Interviewer: How does a nanobody grip a helix end and its neighbouring loops, where greasy side chains lie among charges and exposed backbone? That is the problem posed by this site on the CRISPR-associated protein Cse2 from Gammaproteobacteria.

The target sequence is: MKTYHIINENDQKALKTWHKSLQDNRGERARLRRVSNSDDVLLTSAFAGFLQQMPGYWGVAPDATGIGFSDAAMVAAVLARVKDASPEQSFATSLAKPKEKGGKVPMSELRFQQLQKSRTEQEFFTRLCRAVDLLGGKVNILSLADSILHWLREFRFAPASRPQDRLAVRWASDYYAAFKD

The starting nanobody is: QVQLVETGGGLVQAGGSLRLSCAASGRTSRINVMAWFRQAPGTEREFVALISRRGYPYYADSVKGRFVISRDNDKNMAYLQMNSLKSEDTAIYYCGAIEDIDYDLLLSVEGYDYWGQGTQVTVSS

Computed backbone of the complex, before any changes:
């Protein structure tokens, strides 16, 4: 399996650079974090700044094969809530691993299943923001961005025919494997 | 099995409009994508537009802003509203459908499980 299904190396570089730049632009970060609906960022200068730093095909192709405005909006809004971009493990793995040995699992099995089975894009956004909060804002932003884009594609169209290409299979594999410890 | 039947083709003057319909029958509950392709004489069948079960469309660059795809899941219909028609739009238009999505093949003939027999669209200058 490829590490990332949607984002290529150029996307990965741009996301890391942009997210790091938010450390020096607290006003833009705050505007992206305050939204209760990811589409609310579309009219902000902070979101325009995000698109300027991403490859030119972000926000241009609003469909199954591209990264449209609402896709980019959800990525920007959710990732702005990440305080510490830790590359150590996948997003789904982090939800199953306590911060300290013997500690509490950050996201319960029930809530993890509810996140995967979100019924609307708004519900998914709200639950993702909660998940980032449960992780104390320490998240692999590339895994998170790729997962967001992958979920939106499958939500709007359908899970891929091959199991290995499905987000649900990848997430379950990571979550439950980590949980065994 | 799924059967697809296109209707609405015909002759239209450049700048005019035409609406194509695609009726799906049979075991339609598993159709995830409906699409339109077209083929002009001497060319390969090329992608025009697609729409998901949830109503998310995608268009070839050559038709963006002029064509609108829509879908009625209750009637198992897909529609292609073609506006500002050009002579280059002259082709046989085919309806296609996907049950099992391969995202690498979404814009390719090979990615589609079912095809209609086509309807001729001719745009006169």
């Amino acid at each position: 399996m490829k590490t990332y299904h949607i984002i290529n190396e150029n996307d990965q570089k741009a996301l890391k650079t942009w997210h790091k730049s938010l450390q020096d632009n607290r006003g833009e970060r705050a505007r992206l974090r305050r939204v209760s609906n990811s589409d609310d960022v579309l009219l902000t200068s902070a979101f325009a700044g995000f698109l300027q730093q991403m490859p030119g095909y972000w926000g241009v192709a609003p469909d199954a094969t591209g990264i449209g405005f609402s896709d980019a909006a959800m990525v920007a809004a959710v990732l702005a809530r990440v305080k510490d971009a830790s590359p150590e493990q996948s997003f789904a793995t982090s939800l199953a691993k306590p911060k300290e040995k013997g500690g509490k699992v950050p996201m319960s099995e029930l809530r993890f299943q509810q996140l995967q089975k979100s019924r609307t894009e708004q519900e998914f956004f709200t639950r993702l923001c909660r998940a980032v909060d449960l992780l104390g804002g320490k998240v692999n932003i590339l895994s998170l961005a790729d997962s967001i884009l992958h979920w939106l594609r499958e939500f709007r169209f359908a899970p891929a025919s091959r199991p290995q290409d499905r987000l649900a299979v990848r997430w379950a594999s990571d979550y439950y494997a980590a949980f065994k410890d | 099995q799924v059967q697809l039947v296109e209707t609405g083709g015909g002759l239209v003057q450049a700048g005019g409009s035409l609406r194509l319909s695609c009726a799906a029958s049979g075991r339609t509950s598993r159709i995830n994508v409906m699409a339109w392709f077209r083929q002009a004489p001497g060319t390969e069948r090329e992608f025009v537009a697609l729409i998901s079960r949830r109503g998310y469309p995608y268009y070839a660059d050559s038709v963006k802003g002029r064509f609108v795809i829509s879908r009625d899941n209750d009637k198992n219909m897909a529609y292609l509203q073609m506006n500002s028609l050009k002579s280059e739009d002259t082709a046989i238009y085919y309806c296609g459908a996907i049950e099992d999505i391969d995202y690498d093949l979404l814009l390719s003939v090979e990615g589609y499980d079912y095809w209609g027999q086509g309807t001729q669209v001719t745009v006169s200058s």

Designer: Every structure and every effect on binding here is a computational prediction, not a measurement. Numbering runs sequentially along each chain, with no antibody scheme. Mutations are always in the nanobody, and each design is compared with the best so far, the working design.

Interviewer: In CDR2, L50 rests against the target's F157. Should L50W go into the affinity-maturation round?

Designer: No; it is predicted to undermine binding severely. No reliable complex emerges, so there are no new contacts to inspect. Tryptophan is probably too bulky for the space beside that ring.

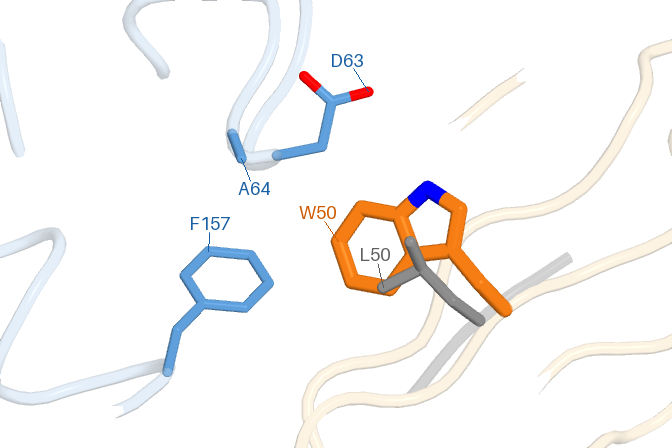
L50W near the target's D63, A64 and F157, with the old side chain gray, the new one orange and target residues blue. Each close-up shows one of several predicted models, with close polar atoms joined by dashes; only those that persist from model to model count as bonds in the text.

Interviewer: S52, also in CDR2, hydrogen-bonds to the backbone of the target's R156 and touches F157. Should I prioritize S52P when choosing which binders to make?

Designer: No, deprioritize it; predicted binding falls steeply. The nanobody finds no convincing placement. Proline lacks serine's hydroxyl and constrains the backbone, and either could spoil this close polar contact.

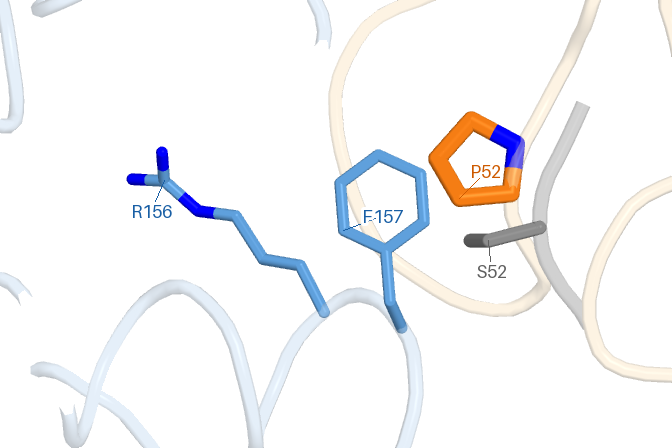
S52P beside the target's R156 and F157.

Interviewer: L50 meets the target's F157, while Y58 in CDR2 grazes its D63 and T65. Might the L50I/Y58N variant be expected to bind more poorly?

Designer: No; predicted binding is similar, and the working design stays. I50 only brushes F157, while N58 settles against D63. A small loss may offset a small gain, but the pair doesn't separate them.

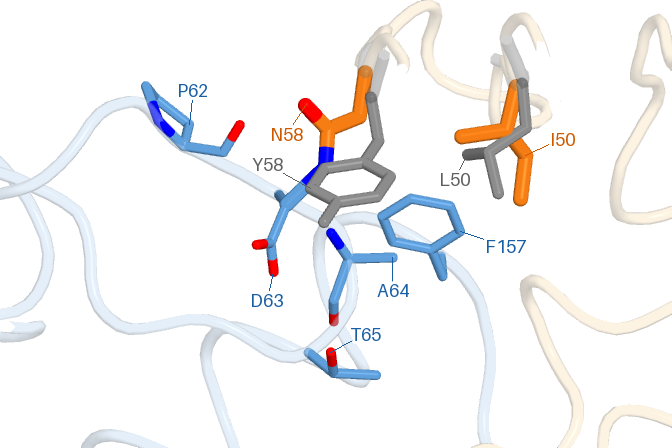
L50I/Y58N with the target's P62, D63, A64, T65 and F157.

Interviewer: R54 in CDR2 lies against the target's F155 and R156 and hydrogen-bonds to the F155 backbone. Y58 skims D63 and T65. Does R54G/Y58F belong in affinity maturation?

Designer: No; it seems to damage predicted binding badly, leaving no trustworthy pose. I suspect the missing arginine, since glycine replaces neither its reach nor its hydrogen bond, but Y58F could contribute.

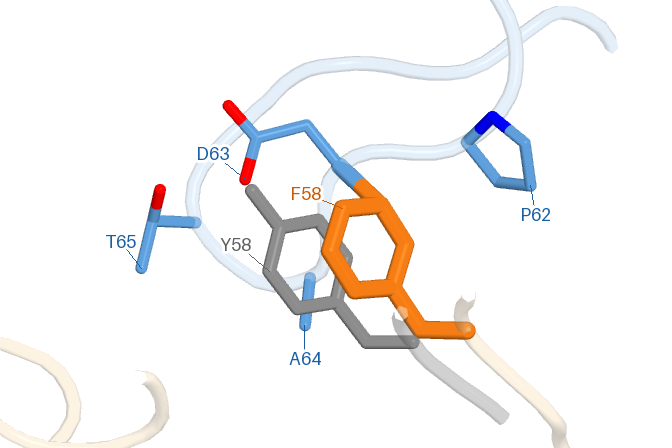
The Y58F mutation near the target's P62, D63, A64 and T65.

Interviewer: Y56 in CDR2 hydrogen-bonds to the target's E121 and leans on R156 and F157. Is Y56V a priority?

Designer: No; computed binding drops sharply, and the complex becomes uncertain. Tyrosine offers a broad ring for packing and a hydroxyl for the glutamate. Valine is probably too short for the first job, and it cannot do the second.

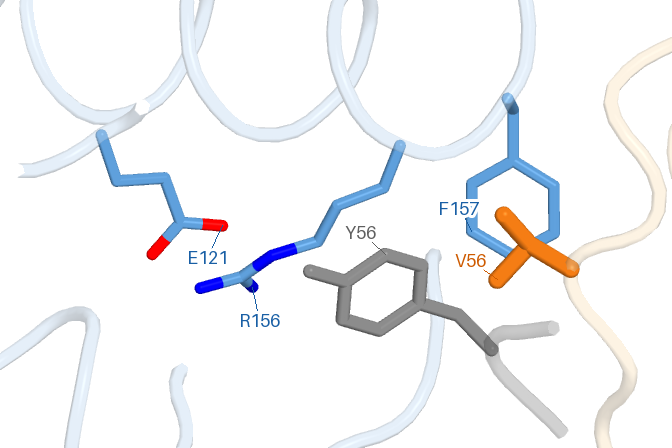
Y56V with the target's E121, R156 and F157.

Interviewer: Back to S52, against the target's F157 and bonded to the R156 backbone. Would you expect S52Y to bind more poorly?

Designer: Yes, far poorer binding is expected, with no dependable pose. Tyrosine keeps a hydroxyl but carries it much farther out, on a ring that likely has no room here.

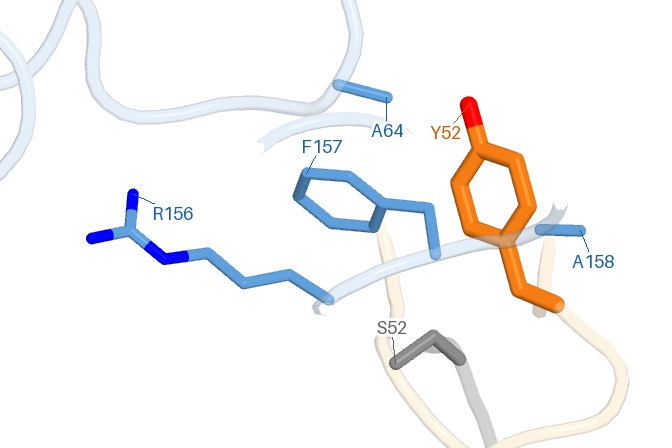
S52Y among the target's A64, R156, F157 and A158.

Interviewer: Should L50V, at the leucine touching the target's F157, go forward to maturation?

Designer: No; the predicted loss is large, and no credible complex forms. Valine may be too short to support F157. With tryptophan also unfavorable, and isoleucine tolerated alongside Y58N, this position seems to need something about leucine's size.

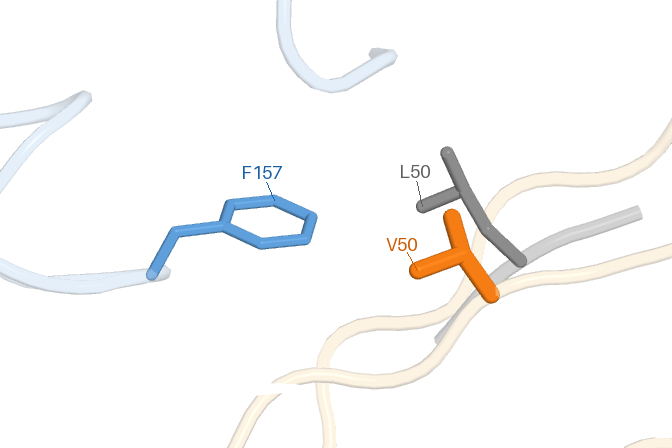
L50V next to the target's F157.

Interviewer: In CDR1, N32 contacts the target's A158. Should I prioritize N32H?

Designer: Yes, prioritize it; predicted binding rises, and it joins the working design. H32 meets the same alanine. Its flat ring may cover the methyl group better while staying polar, though the contacts show no clear cause.

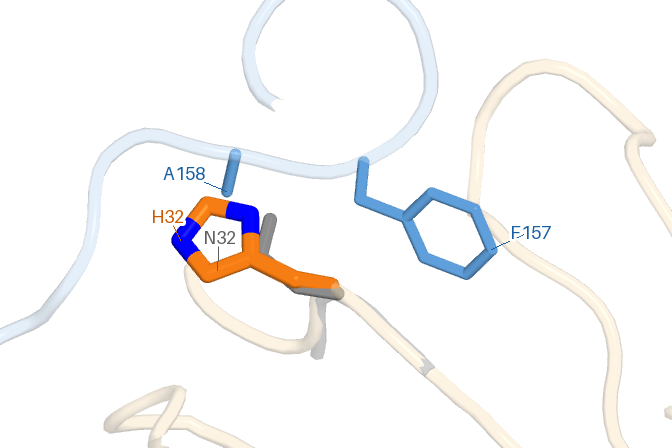
N32H near the target's F157 and A158.

Interviewer: D100 in CDR3 sits against the target's S161. Might D100H bind more poorly?

Designer: No; it should bind better, according to the prediction, so it is carried forward. Yet H100 hardly reaches S161, and the nanobody's I101 loses a backbone hydrogen bond to that serine. The contacts don't explain the gain. Removing a negative charge might help, but that is a guess.

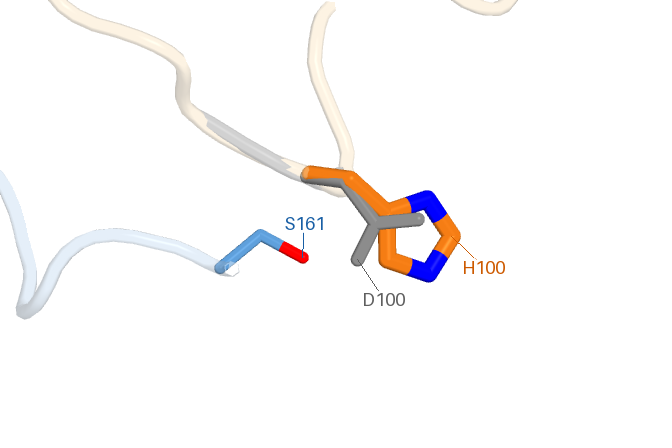
D100H beside the target's S161.

Interviewer: In the working design, CDR3's I101 touches the target's F157 and still has a backbone-to-backbone hydrogen bond with S161. Should I101V enter the maturation round?

Designer: No; it seems to weaken predicted binding. V101 keeps the backbone bond but loses F157. Valine is one carbon shorter, so the likely cost is hydrophobic contact.

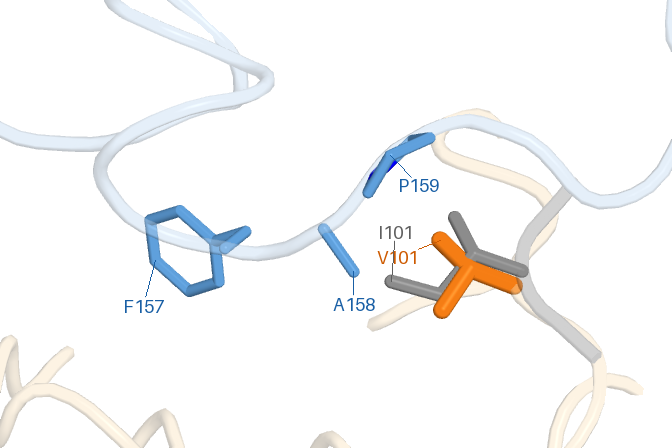
I101V with the target's F157, A158 and P159.

Interviewer: Y58 now rests on the target's D63. Should Y58T be high on my list?

Designer: Yes; computed binding improves, and the working design takes it. T58 keeps the D63 contact and adds a hydrogen bond to the backbone of A64. A short side chain probably puts its hydroxyl where that loop can use it. The gain comes even though the nanobody's I101 slips off F157.

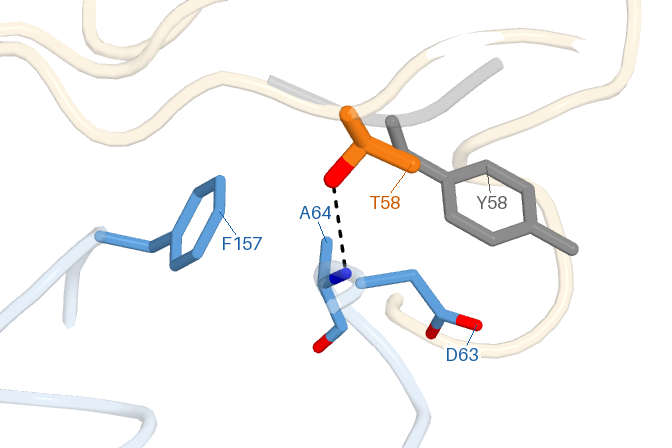
Y58T near the target's D63, A64 and F157.

Interviewer: S52 retains its contacts with the target's R156 backbone and F157, and L106 in CDR3 touches A64. Is poorer binding expected from S52W/L106E?

Designer: Yes, much poorer, and the modelled placement is unreliable. Tryptophan probably crowds position 52, while glutamate would put a charge against alanine's methyl group. Either could be responsible.

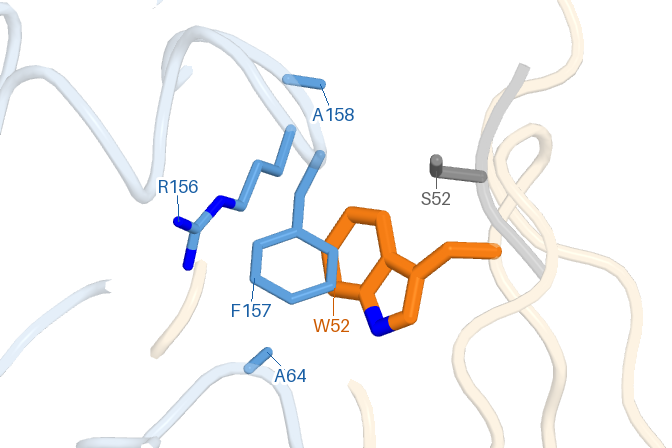
The S52W mutation among the target's A64, R156, F157 and A158.

Interviewer: The working design has changed since S52Y first came up, though S52 still meets the target's R156 backbone and F157. Should S52Y go into maturation on this background?

Designer: No; it again appears to undermine predicted binding severely, with no believable pose. The mutations elsewhere apparently make no room for a ring. Every replacement so far fits a need for serine's small size and nearby hydroxyl.

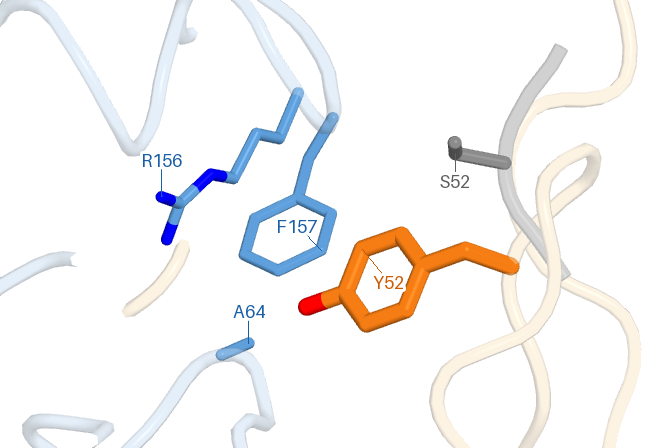
S52Y on the updated nanobody, with the target's A64, R156 and F157.

Interviewer: R54 reaches along the target's F155 and R156, bonding to the F155 backbone. Should I prioritize R54D?

Designer: No, deprioritize it; predicted binding falls a long way. D54 only skims those residues, the backbone bond disappears, and the nanobody's Y56 loses its bond to E121. Aspartate is short and cannot donate a hydrogen bond to a carbonyl. Like the design containing R54G, this suggests that arginine's length and donor groups matter.

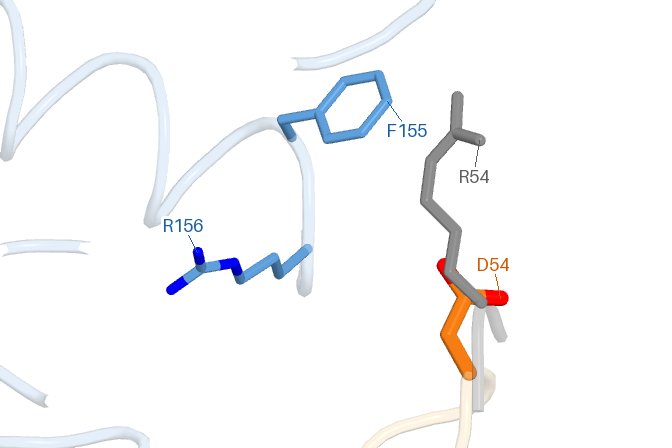
R54D beside the target's F155 and R156.

Interviewer: V33 in CDR1 now just grazes the target's F157, and L106 contacts A64. Might V33I/L106I bind more poorly?

Designer: No; better binding is expected, and both mutations enter the working design. I33 sits properly against F157, I106 keeps A64, and I101 gains contact with A158. Meanwhile the nanobody's R54 loses contact with R156, and its Y103 loses a hydrogen bond to the R153 backbone. The extra carbon at 33 plausibly fills a gap, but neither mutation is isolated.

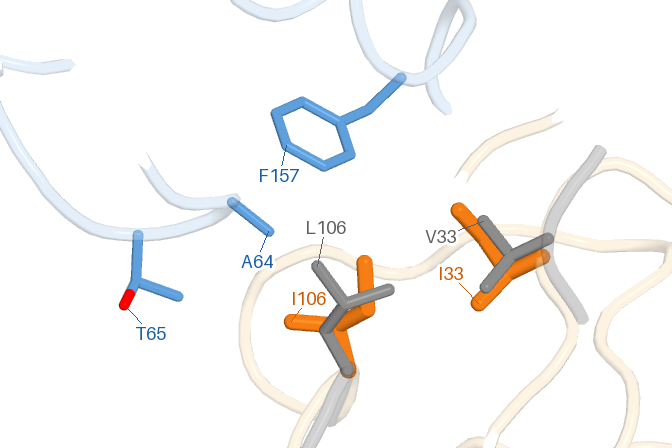
V33I/L106I with the target's A64, T65 and F157.

Interviewer: L107 in CDR3 lies against the target's T65. Should L107M go into the affinity-maturation round?

Designer: Optional; predicted binding seems unaffected, so the working design keeps leucine. M107 touches T65 only lightly. Methionine is similarly greasy but more flexible, and this contact may tolerate some looseness.

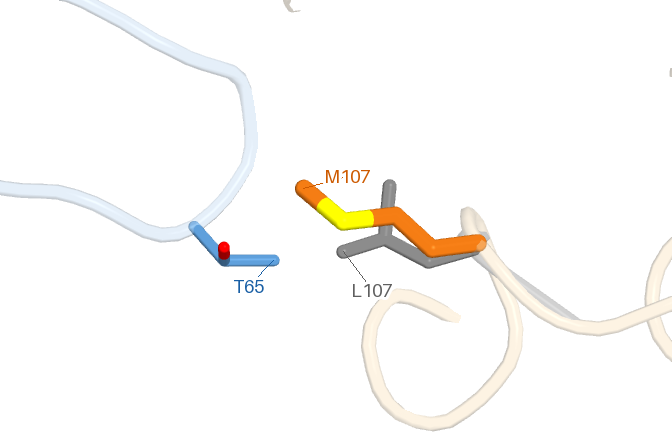
L107M next to the target's T65.

Interviewer: T58 touches the target's D63 and hydrogen-bonds to the A64 backbone. Should I prioritize the reversion T58Y?

Designer: No; computed binding falls steeply, so threonine stays. Y58 contacts D63 and T65 but lacks the A64 bond. The nanobody's R54 regains R156, but I101 loses A160, I106 loses A64 and L107 loses T65. The large ring may push the target loop away from CDR3.

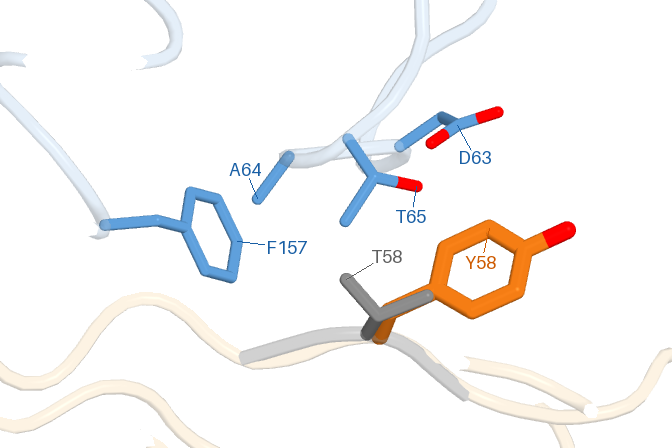
T58Y with the target's D63, A64, T65 and F157.

Interviewer: Which design comes out best overall?

Designer: The one carrying N32H/V33I/Y58T/D100H/L106I. It is predicted to bind far better than the start, with a confidently modelled interface.

Its sequence is: QVQLVETGGGLVQAGGSLRLSCAASGRTSRIHIMAWFRQAPGTEREFVALISRRGYPTYADSVKGRFVISRDNDKNMAYLQMNSLKSEDTAIYYCGAIEHIDYDLILSVEGYDYWGQGTQVTVSS

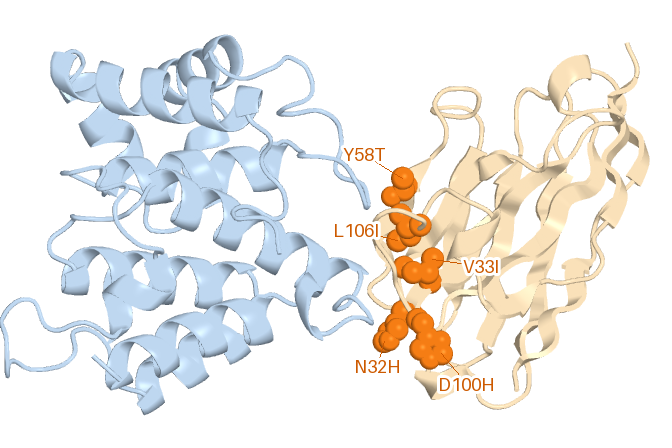
The final complex, with the target pale blue, the nanobody pale orange and side chains that differ from the start as orange spheres.

Interviewer: So what does this target want from a binder?

Designer: The predictions favor a close fit around the target's F157, at the end of its helix. The nanobody surrounds that ring with medium-sized aliphatic residues, I33 and L50, with the aromatics Y56 and Y103, and with the small S52. Y103 is never varied, so its role rests on contacts alone.

They also favor hydrogen bonds to the target's backbone: S52 to R156, the long R54 to F155, the short T58 to A64, I101 to S161 and Y103 to A158. Y56 adds a side-chain bond to the target's E121. Around the edges, histidine is preferred at nanobody positions 32 and 100, for unclear reasons, while greasy side chains at 106 and 107 cover the target's A64 and T65.

The changes to avoid, on these predictions, are tryptophan or valine at 50, proline or aromatic rings at 52, short side chains at 54, valine at 56 or 101, and a return to tyrosine at 58.